# Fitting a helical minibinder to a CopG family regulator

How can helices cover a surface that mixes greasy side chains, polar backbone and charged groups? This site on a CopG family transcriptional regulator from Nitratidesulfovibrio presents all three, with largely nonpolar strand residues alongside loops and helices that carry charge.

Target sequence: MLYPALLSPEGEDAYTVVFPDFPDCEATADTLCEVYGLAEEVLAEHVRGLIGRGGTPPEPTTPDRVDGLGAPGVALLMVPVRLEPRRNVKVTLTISEDEKELLDRLAHEWDMSRSSLVVTALHDMCNRMGCD

Starting 93-residue binder: SMSDETFEKIFKEFSAVNLEIVDKVKDKKDRYYMFDKALHGLQNWALENGFSFAFVRRLVEELIEKAKDPKDKEILKNHLEYLGKKYAPLDNQ

This is the structural model for those sequences.
């Protein structure tokens, strides 16, 4: 299930995403990557909160019915909502003894679990793997 | 419920605006992230609402032709290749 969102610049160095179906649901951040990630999180939290109070989320507005369609400088995004909490899964990896020792040392130096270190590294790699 | 013509108009308008916004973004990683998220969201919505992969593919190909920055064209081509591998078992072969 996806809800429309409107992305626009806010001032010189920020971006804001708002949801027509949820007037109190918005996200603002300094980068596009950050604002989109926050938009997914705030949408999920907003919808879960609405359901927890006994409400029913509205049917998503279709893209052709969104106010501001075609407005200058405003982008349409279709943002997924997950009603179930994220679930951790177990993954088994085969790595060399040297790689395991490195993983354990970095986890200790940075006071992180091995899982947290790996997730952080994946996010950093994803952010750096923009096109060249 | 939405016609092909109506969705095509929406896709073209919002893709053009997305390209304008991305053109202001200096960090290449943020640019790639934005293309990826915007296209996946709109494309997933279309596929969930009865539009064919072949139709969506054609719209992305037209966007590639309209993109001004060669790096943006490369990002869009990579996205299209990903979509073809994921959603087009017979129609694109």
């Amino acid at each position: 299930m996806l809800y429309p969102a409107l992305l626009s610049p806010e001032g010189e160095d920020a971006y804001t995403v708002v949801f027509p179906d949820f007037p109190d649901c918005e996200a603002t951040a300094d980068t596009l990557c950050e604002v989109y990630g926050l938009a997914e999180e705030v949408l999920a939290e907003h919808v879960r909160g609405l359901i927890g109070r006994g409400g029913t989320p509205p049917e998503p507005t279709t893209p052709d019915r969104v106010d501001g369609l075609g407005a200058p400088g405003v982008a349409l995004l279709m943002v997924p909502v997950r009603l179930e909490p994220r679930r951790n899964v177990k993954v088994t990896l085969t790595i060399s003894e040297d790689e395991k020792e490195l993983l354990d040392r970095l986890a200790h130096e940075w006071d992180m679990s091995r899982s947290s270190l790996v997730v952080t590294a994946l996010h950093d790699m994803c952010n750096r793997m923009g096109c060249d | 419920s939405m016609s092909d013509e109506t969705f095509e108009k929406i896709f073209k308008e919002f893709s053009a605006v997305n390209l304008e916004i991305v053109d202001k973004v200096k960090d290449k990683k943020d640019r790639y992230y934005m293309f990826d998220k915007a296209l996946h969201g709109l494309q997933n919505w279309a596929l969930e609402n009865g539009f064919s992969f072949a139709f969506v593919r054609r719209l992305v190909e037209e966007l590639i032709e309209k993109a001004k920055d060669p790096k943006d064209k490369e990002i869009l081509k990579n996205h299209l290749e990903y979509l073809g591998k994921k959603y087009a078992p017979l129609d694109n072969q």

All structures and outcomes here are computed predictions, with no affinity measurements behind them. Each mutant is built from and compared with the template, the best design so far. Residues belong to the binder unless marked as the target's.

## Helices 1 and 2 against the target's loops

What happens when helix 2 takes D30F and L42K?

Prediction: Computed binding goes down, and the template stays. D30 originally grazes target T31, L32 and C33, while L42 brushes target M78. The mutant cannot be placed reliably, so crowding at position 30 or a charge beside methionine are only possible causes.

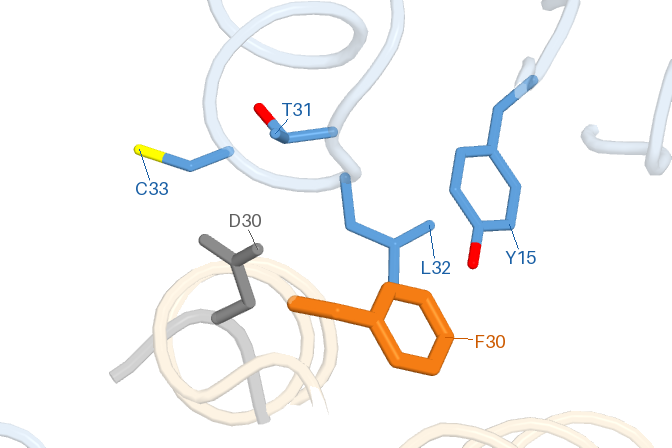
D30F overlaid on the template's pose near target T31, L32 and C33, with the old side chain gray, the new one orange and target residues blue. Only one of the repeated predictions is pictured each time, with dashes for its possible hydrogen bonds; the text goes by what most predictions agree on, which may be fewer bonds.

What follows from I10V in helix 1 and E48A in helix 2?

Prediction: The pair is predicted to be neutral and is not kept. In a shifted pose, V10 retains isoleucine's contacts with target P63 and D64 and adds target L69, while A48 lets go of target L2. Gains and losses may cancel.

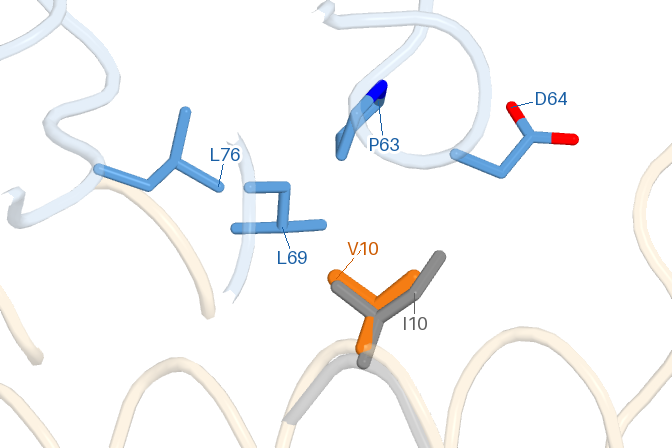
I10V near target P63, D64 and L69, with the template overlaid on the new pose.

How do I10H, D30L and the helix 4 substitution I75W fare together?

Prediction: Predicted affinity falls sharply, so the template stands. No dependable pose emerges. Histidine may suit target P63 and D64 less well than isoleucine, and leucine removes a polar group near target L32. I75 has no steady target contact, so tryptophan could act through the binder's own fold.

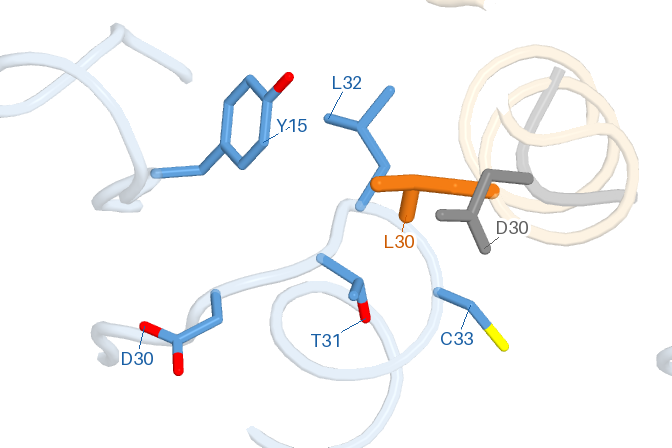
D30L overlaid on the template's pose beside target T31, L32 and C33.

What about M2E in the opening loop, T6E in helix 1 and I75V?

Prediction: This mutant is predicted to diminish binding and is set aside. M2 rests against target D64, which T6 just reaches. Glutamates there might repel the aspartate, although the mutant's placement is too uncertain to confirm it.

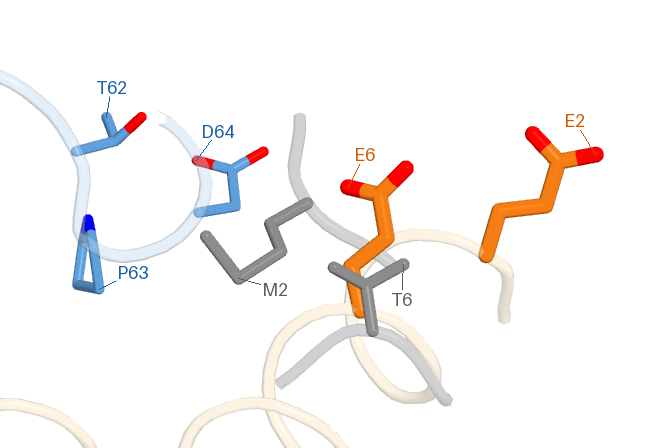
M2E and T6E overlaid on the template's pose near target T62, P63 and D64.

## Along the face of helix 2

What do Y33F and N44L do on helix 2?

Prediction: Predicted affinity rises greatly, and this mutant becomes the template. Lacking tyrosine's hydroxyl, F33 keeps target C33 and Y36 and adds target W110. L44 meets target L2, where asparagine had no steady partner. The pose shifts, and salt bridges join D36 to target R128 and K37 to target D124. Better nonpolar matching plausibly helps, but neither substitution is isolated.

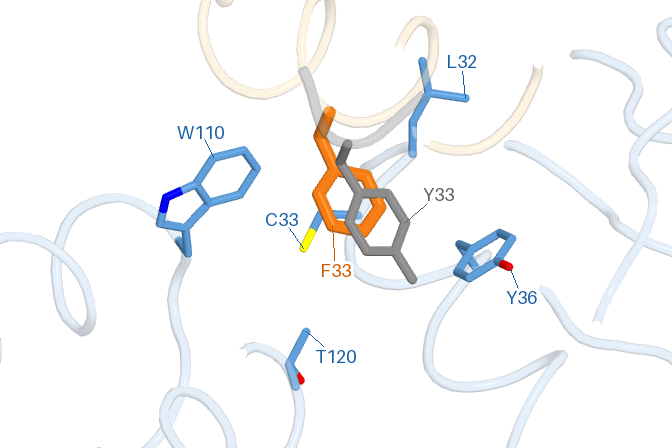
Y33F among target C33, Y36 and W110, with the previous template overlaid on the new pose.

How does the interface respond to the helix 2 charge changes K29D and D36N?

Prediction: They are predicted to be deleterious and are dropped. K29 pairs with target E109 and lies against target W110, whereas D29 touches target R128 instead. N36 trades the salt bridge to target R128 for a hydrogen bond to the backbone of target N127. D30 also loses its backbone bonds to target L32 and C33, so the cost may be spread across several polar links.

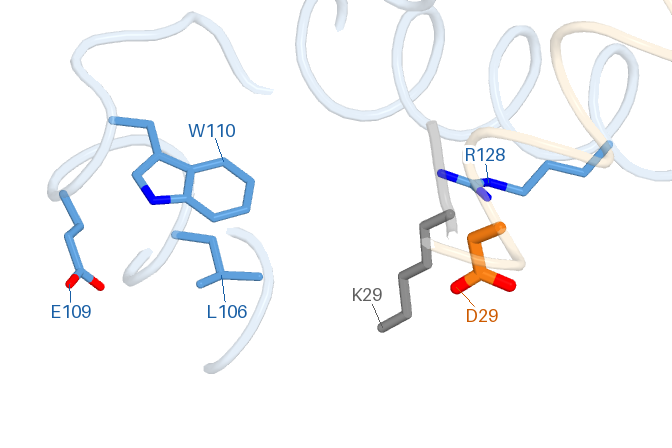
K29D with target E109, W110 and R128.

What if the same helix carries K29L and W45F?

Prediction: Computed binding drops, leaving the template in place. L29 gives up target E109 and W110. The smaller ring of F45 still covers target P63 and M78 but misses target T62. The salt bridges from D36 and K37 vanish too, which may contribute.

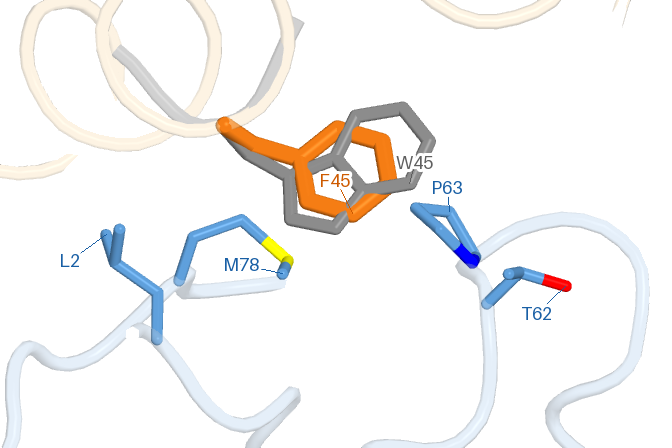
W45F beside target T62, P63 and M78.

## Over the target's strands and their borders

What comes of N18I in helix 1 with M34L in helix 2?

Prediction: Predicted affinity falls steeply, and the template is retained. Flexible M34 reaches target L7, L32, Y36 and L77, but branched L34 keeps only target L32. I18, like asparagine, merely skims target A75. The pose moves and I21 leaves target G73 and A75, suggesting a wider loss of fit.

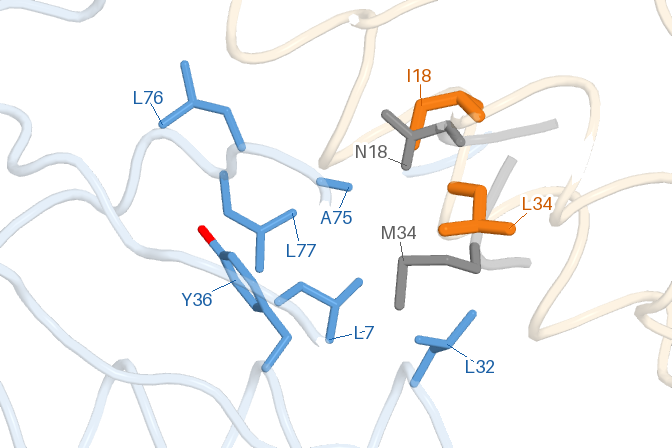
M34L and N18I with target L7, L32, Y36, A75 and L77.

How does F14N in helix 1 combine with F33V and G41F in helix 2?

Prediction: The combination is predicted to boost binding and becomes the template. Where glycine hardly reached the surface, F41 contacts target L2, Y36, M78, P80 and N127, apparently filling vacant space. N14 stays against target L76 and adds a hydrogen bond to its backbone. These gains may outweigh the retreat of V33, which keeps target C33 but loses target Y36 and W110.

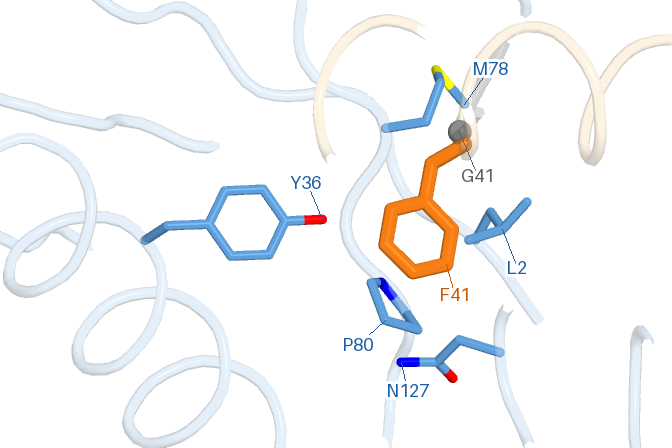
G41F among target L2, Y36, M78, P80 and N127.

What is the effect of D30E and A38P in helix 2, plus Y82F in helix 4?

Prediction: Computed binding goes down, and none is kept. The substituted residues' contacts do not explain this. E30 preserves the backbone bonds to target L32 and C33, P38 settles against target Y36 and L77, and F82 adds target M129. Proline may strain helix 2, since it cannot donate a backbone hydrogen bond.

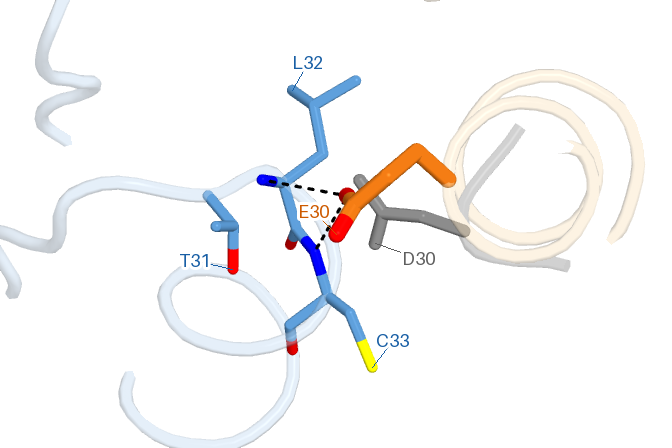
D30E beside target T31, L32 and C33.

Where do K29D and L42M, both in helix 2, lead?

Prediction: Predicted affinity is about level, so the template remains. M42 extends leucine's contact with target M78 to target L76. That may offset the departure of D29 from target W110 and the loss of polar links from D36 and H40. In this template, K29 has no salt bridge to lose.

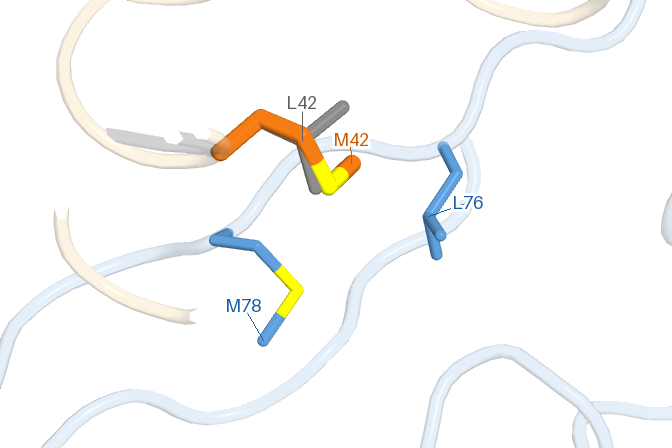
L42M with target L76 and M78.

What happens with D30E, M34L and the helix 3 substitution R57E?

Prediction: The set is predicted to be neutral and is not carried forward. E30 touches target C33 but lacks aspartate's backbone bonds. L34 keeps target L32 and Y36 while exchanging target L77 for C33, and position 57 stays off the interface. Leucine retains more packing here than it did alongside N18I, which may explain why it is tolerated.

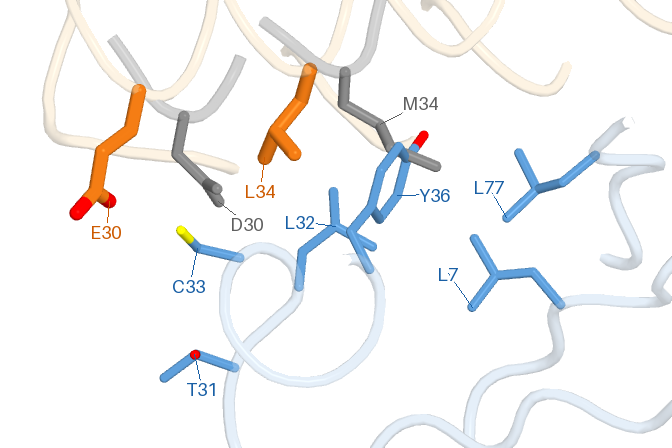
M34L and D30E near target L32, C33, Y36 and L77.

## Around target P63

How does M2L in the opening loop fare with K29D?

Prediction: Predicted affinity falls, and the template holds. L2 keeps methionine's contact with target D64 but loses target P63. D29 leaves target W110, and neighboring D30 loses its backbone bonds. K29D was tolerated with L42M, so its effect may depend on the accompanying substitution.

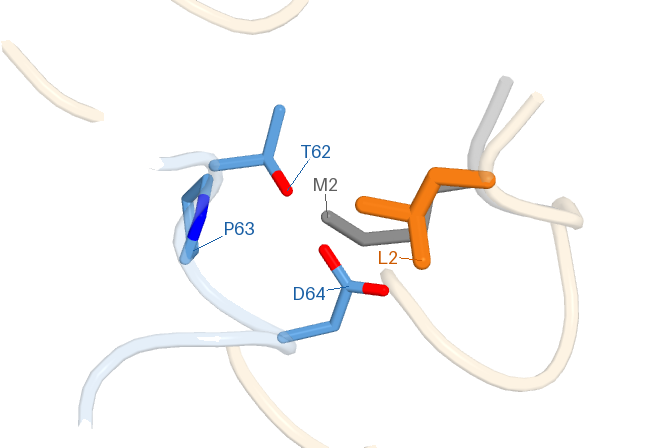
M2L beside target T62, P63 and D64.

What results from M2H together with F41I and W45I in helix 2?

Prediction: The mutant is predicted to be strongly deleterious and is discarded. In the template, M2 and W45 share target P63, while F41 and W45 share target L2 and M78. Isoleucines probably cannot cover what the broad rings do, but without a reliable pose the blame cannot be divided.

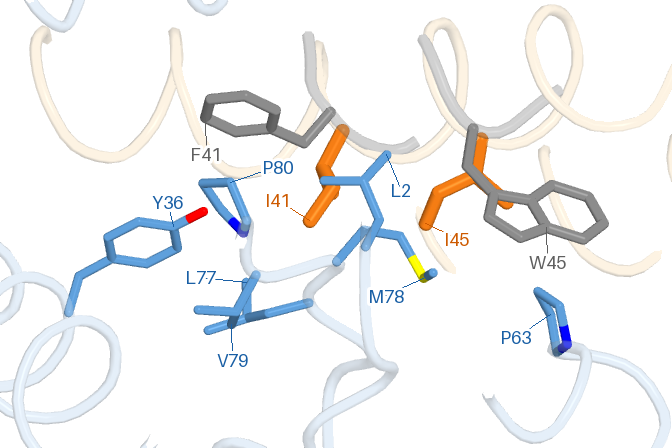
F41I and W45I overlaid on the template's pose near target L2, P63, M78 and P80.

## Around target L32, Y36 and A75

What do N18I in helix 1 and V33F in helix 2 bring?

Prediction: Computed binding goes up, making this the template. I18 turns a glancing contact with target A75 into packing, and F33 reaches target Y36 as well as C33. The added nonpolar contact may outweigh K37 coming close to the like-charged target R128. N18I fared differently with M34L, so context appears to matter.

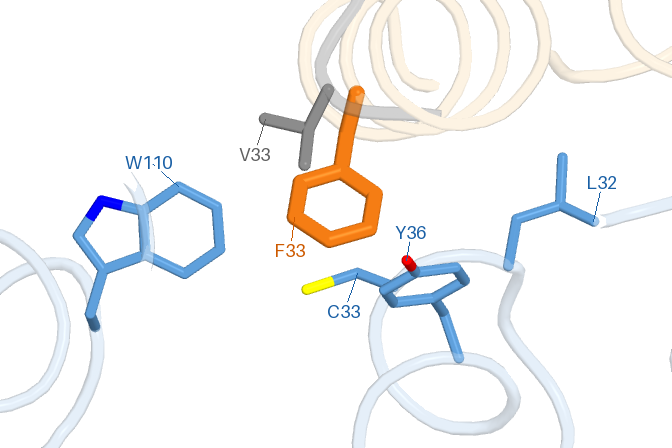
V33F with target L32, C33, Y36 and W110.

And what of I21V in helix 1 with L42F and L44F in helix 2?

Prediction: Predicted affinity falls a long way, and the template is unchanged. I21 spans target L7, P9 and L32, whereas the shorter V21 only grazes target L32. F44 loses leucine's hold on target L2. F42 gains packing against target P63, L76 and M78, apparently without making up the difference.

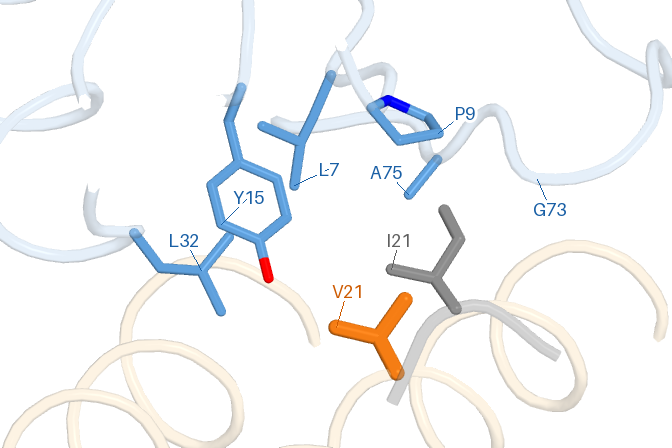
I21V near target L7, P9 and L32.

## The whole interface

The best design overall is the template formed by N18I and V33F. It differs from the start by F14N, N18I, Y33F, G41F and N44L, with far better predicted binding and a confidently modelled interface.

Final sequence: SMSDETFEKIFKENSAVILEIVDKVKDKKDRYFMFDKALHFLQLWALENGFSFAFVRRLVEELIEKAKDPKDKEILKNHLEYLGKKYAPLDNQ

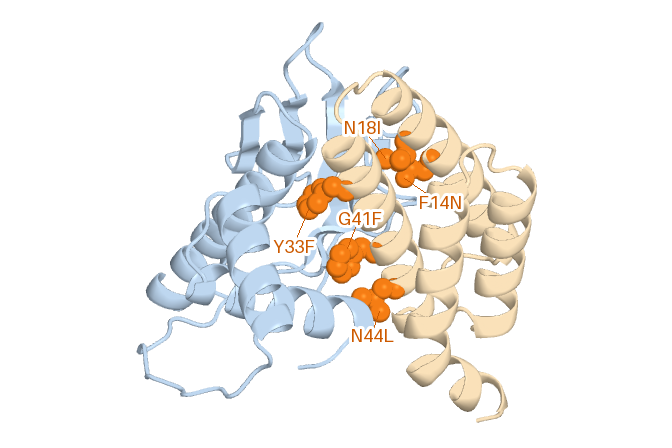
The final complex, with the target pale blue, the binder pale orange and side chains that differ from the start as orange spheres.

The predictions favor a broad nonpolar face, although every mutant changes several positions and individual roles are inferred. Aromatic rings suit position 33 against target C33 and Y36, position 41 against target M78 and P80, and position 45 against target P63 and M78. Aliphatic side chains complete the cover, with I18 on target A75, I21 on target L7, P9 and L32, and L44 on target L2. Flexible M34 spans target L7 to L77, while M2 and I10 cover target P63 and D64.

Polar groups are favored where they have partners. N14 and D30 bond to the target's backbone, H40 engages target R128, and K29, D36 and K37 pair with target E109, R128 and D124, respectively.

The predictions disfavor combinations that put acids beside target D64, large nonpolar groups at position 30 or proline in helix 2, as well as those that shorten I21 or shrink the rings at positions 41 and 45.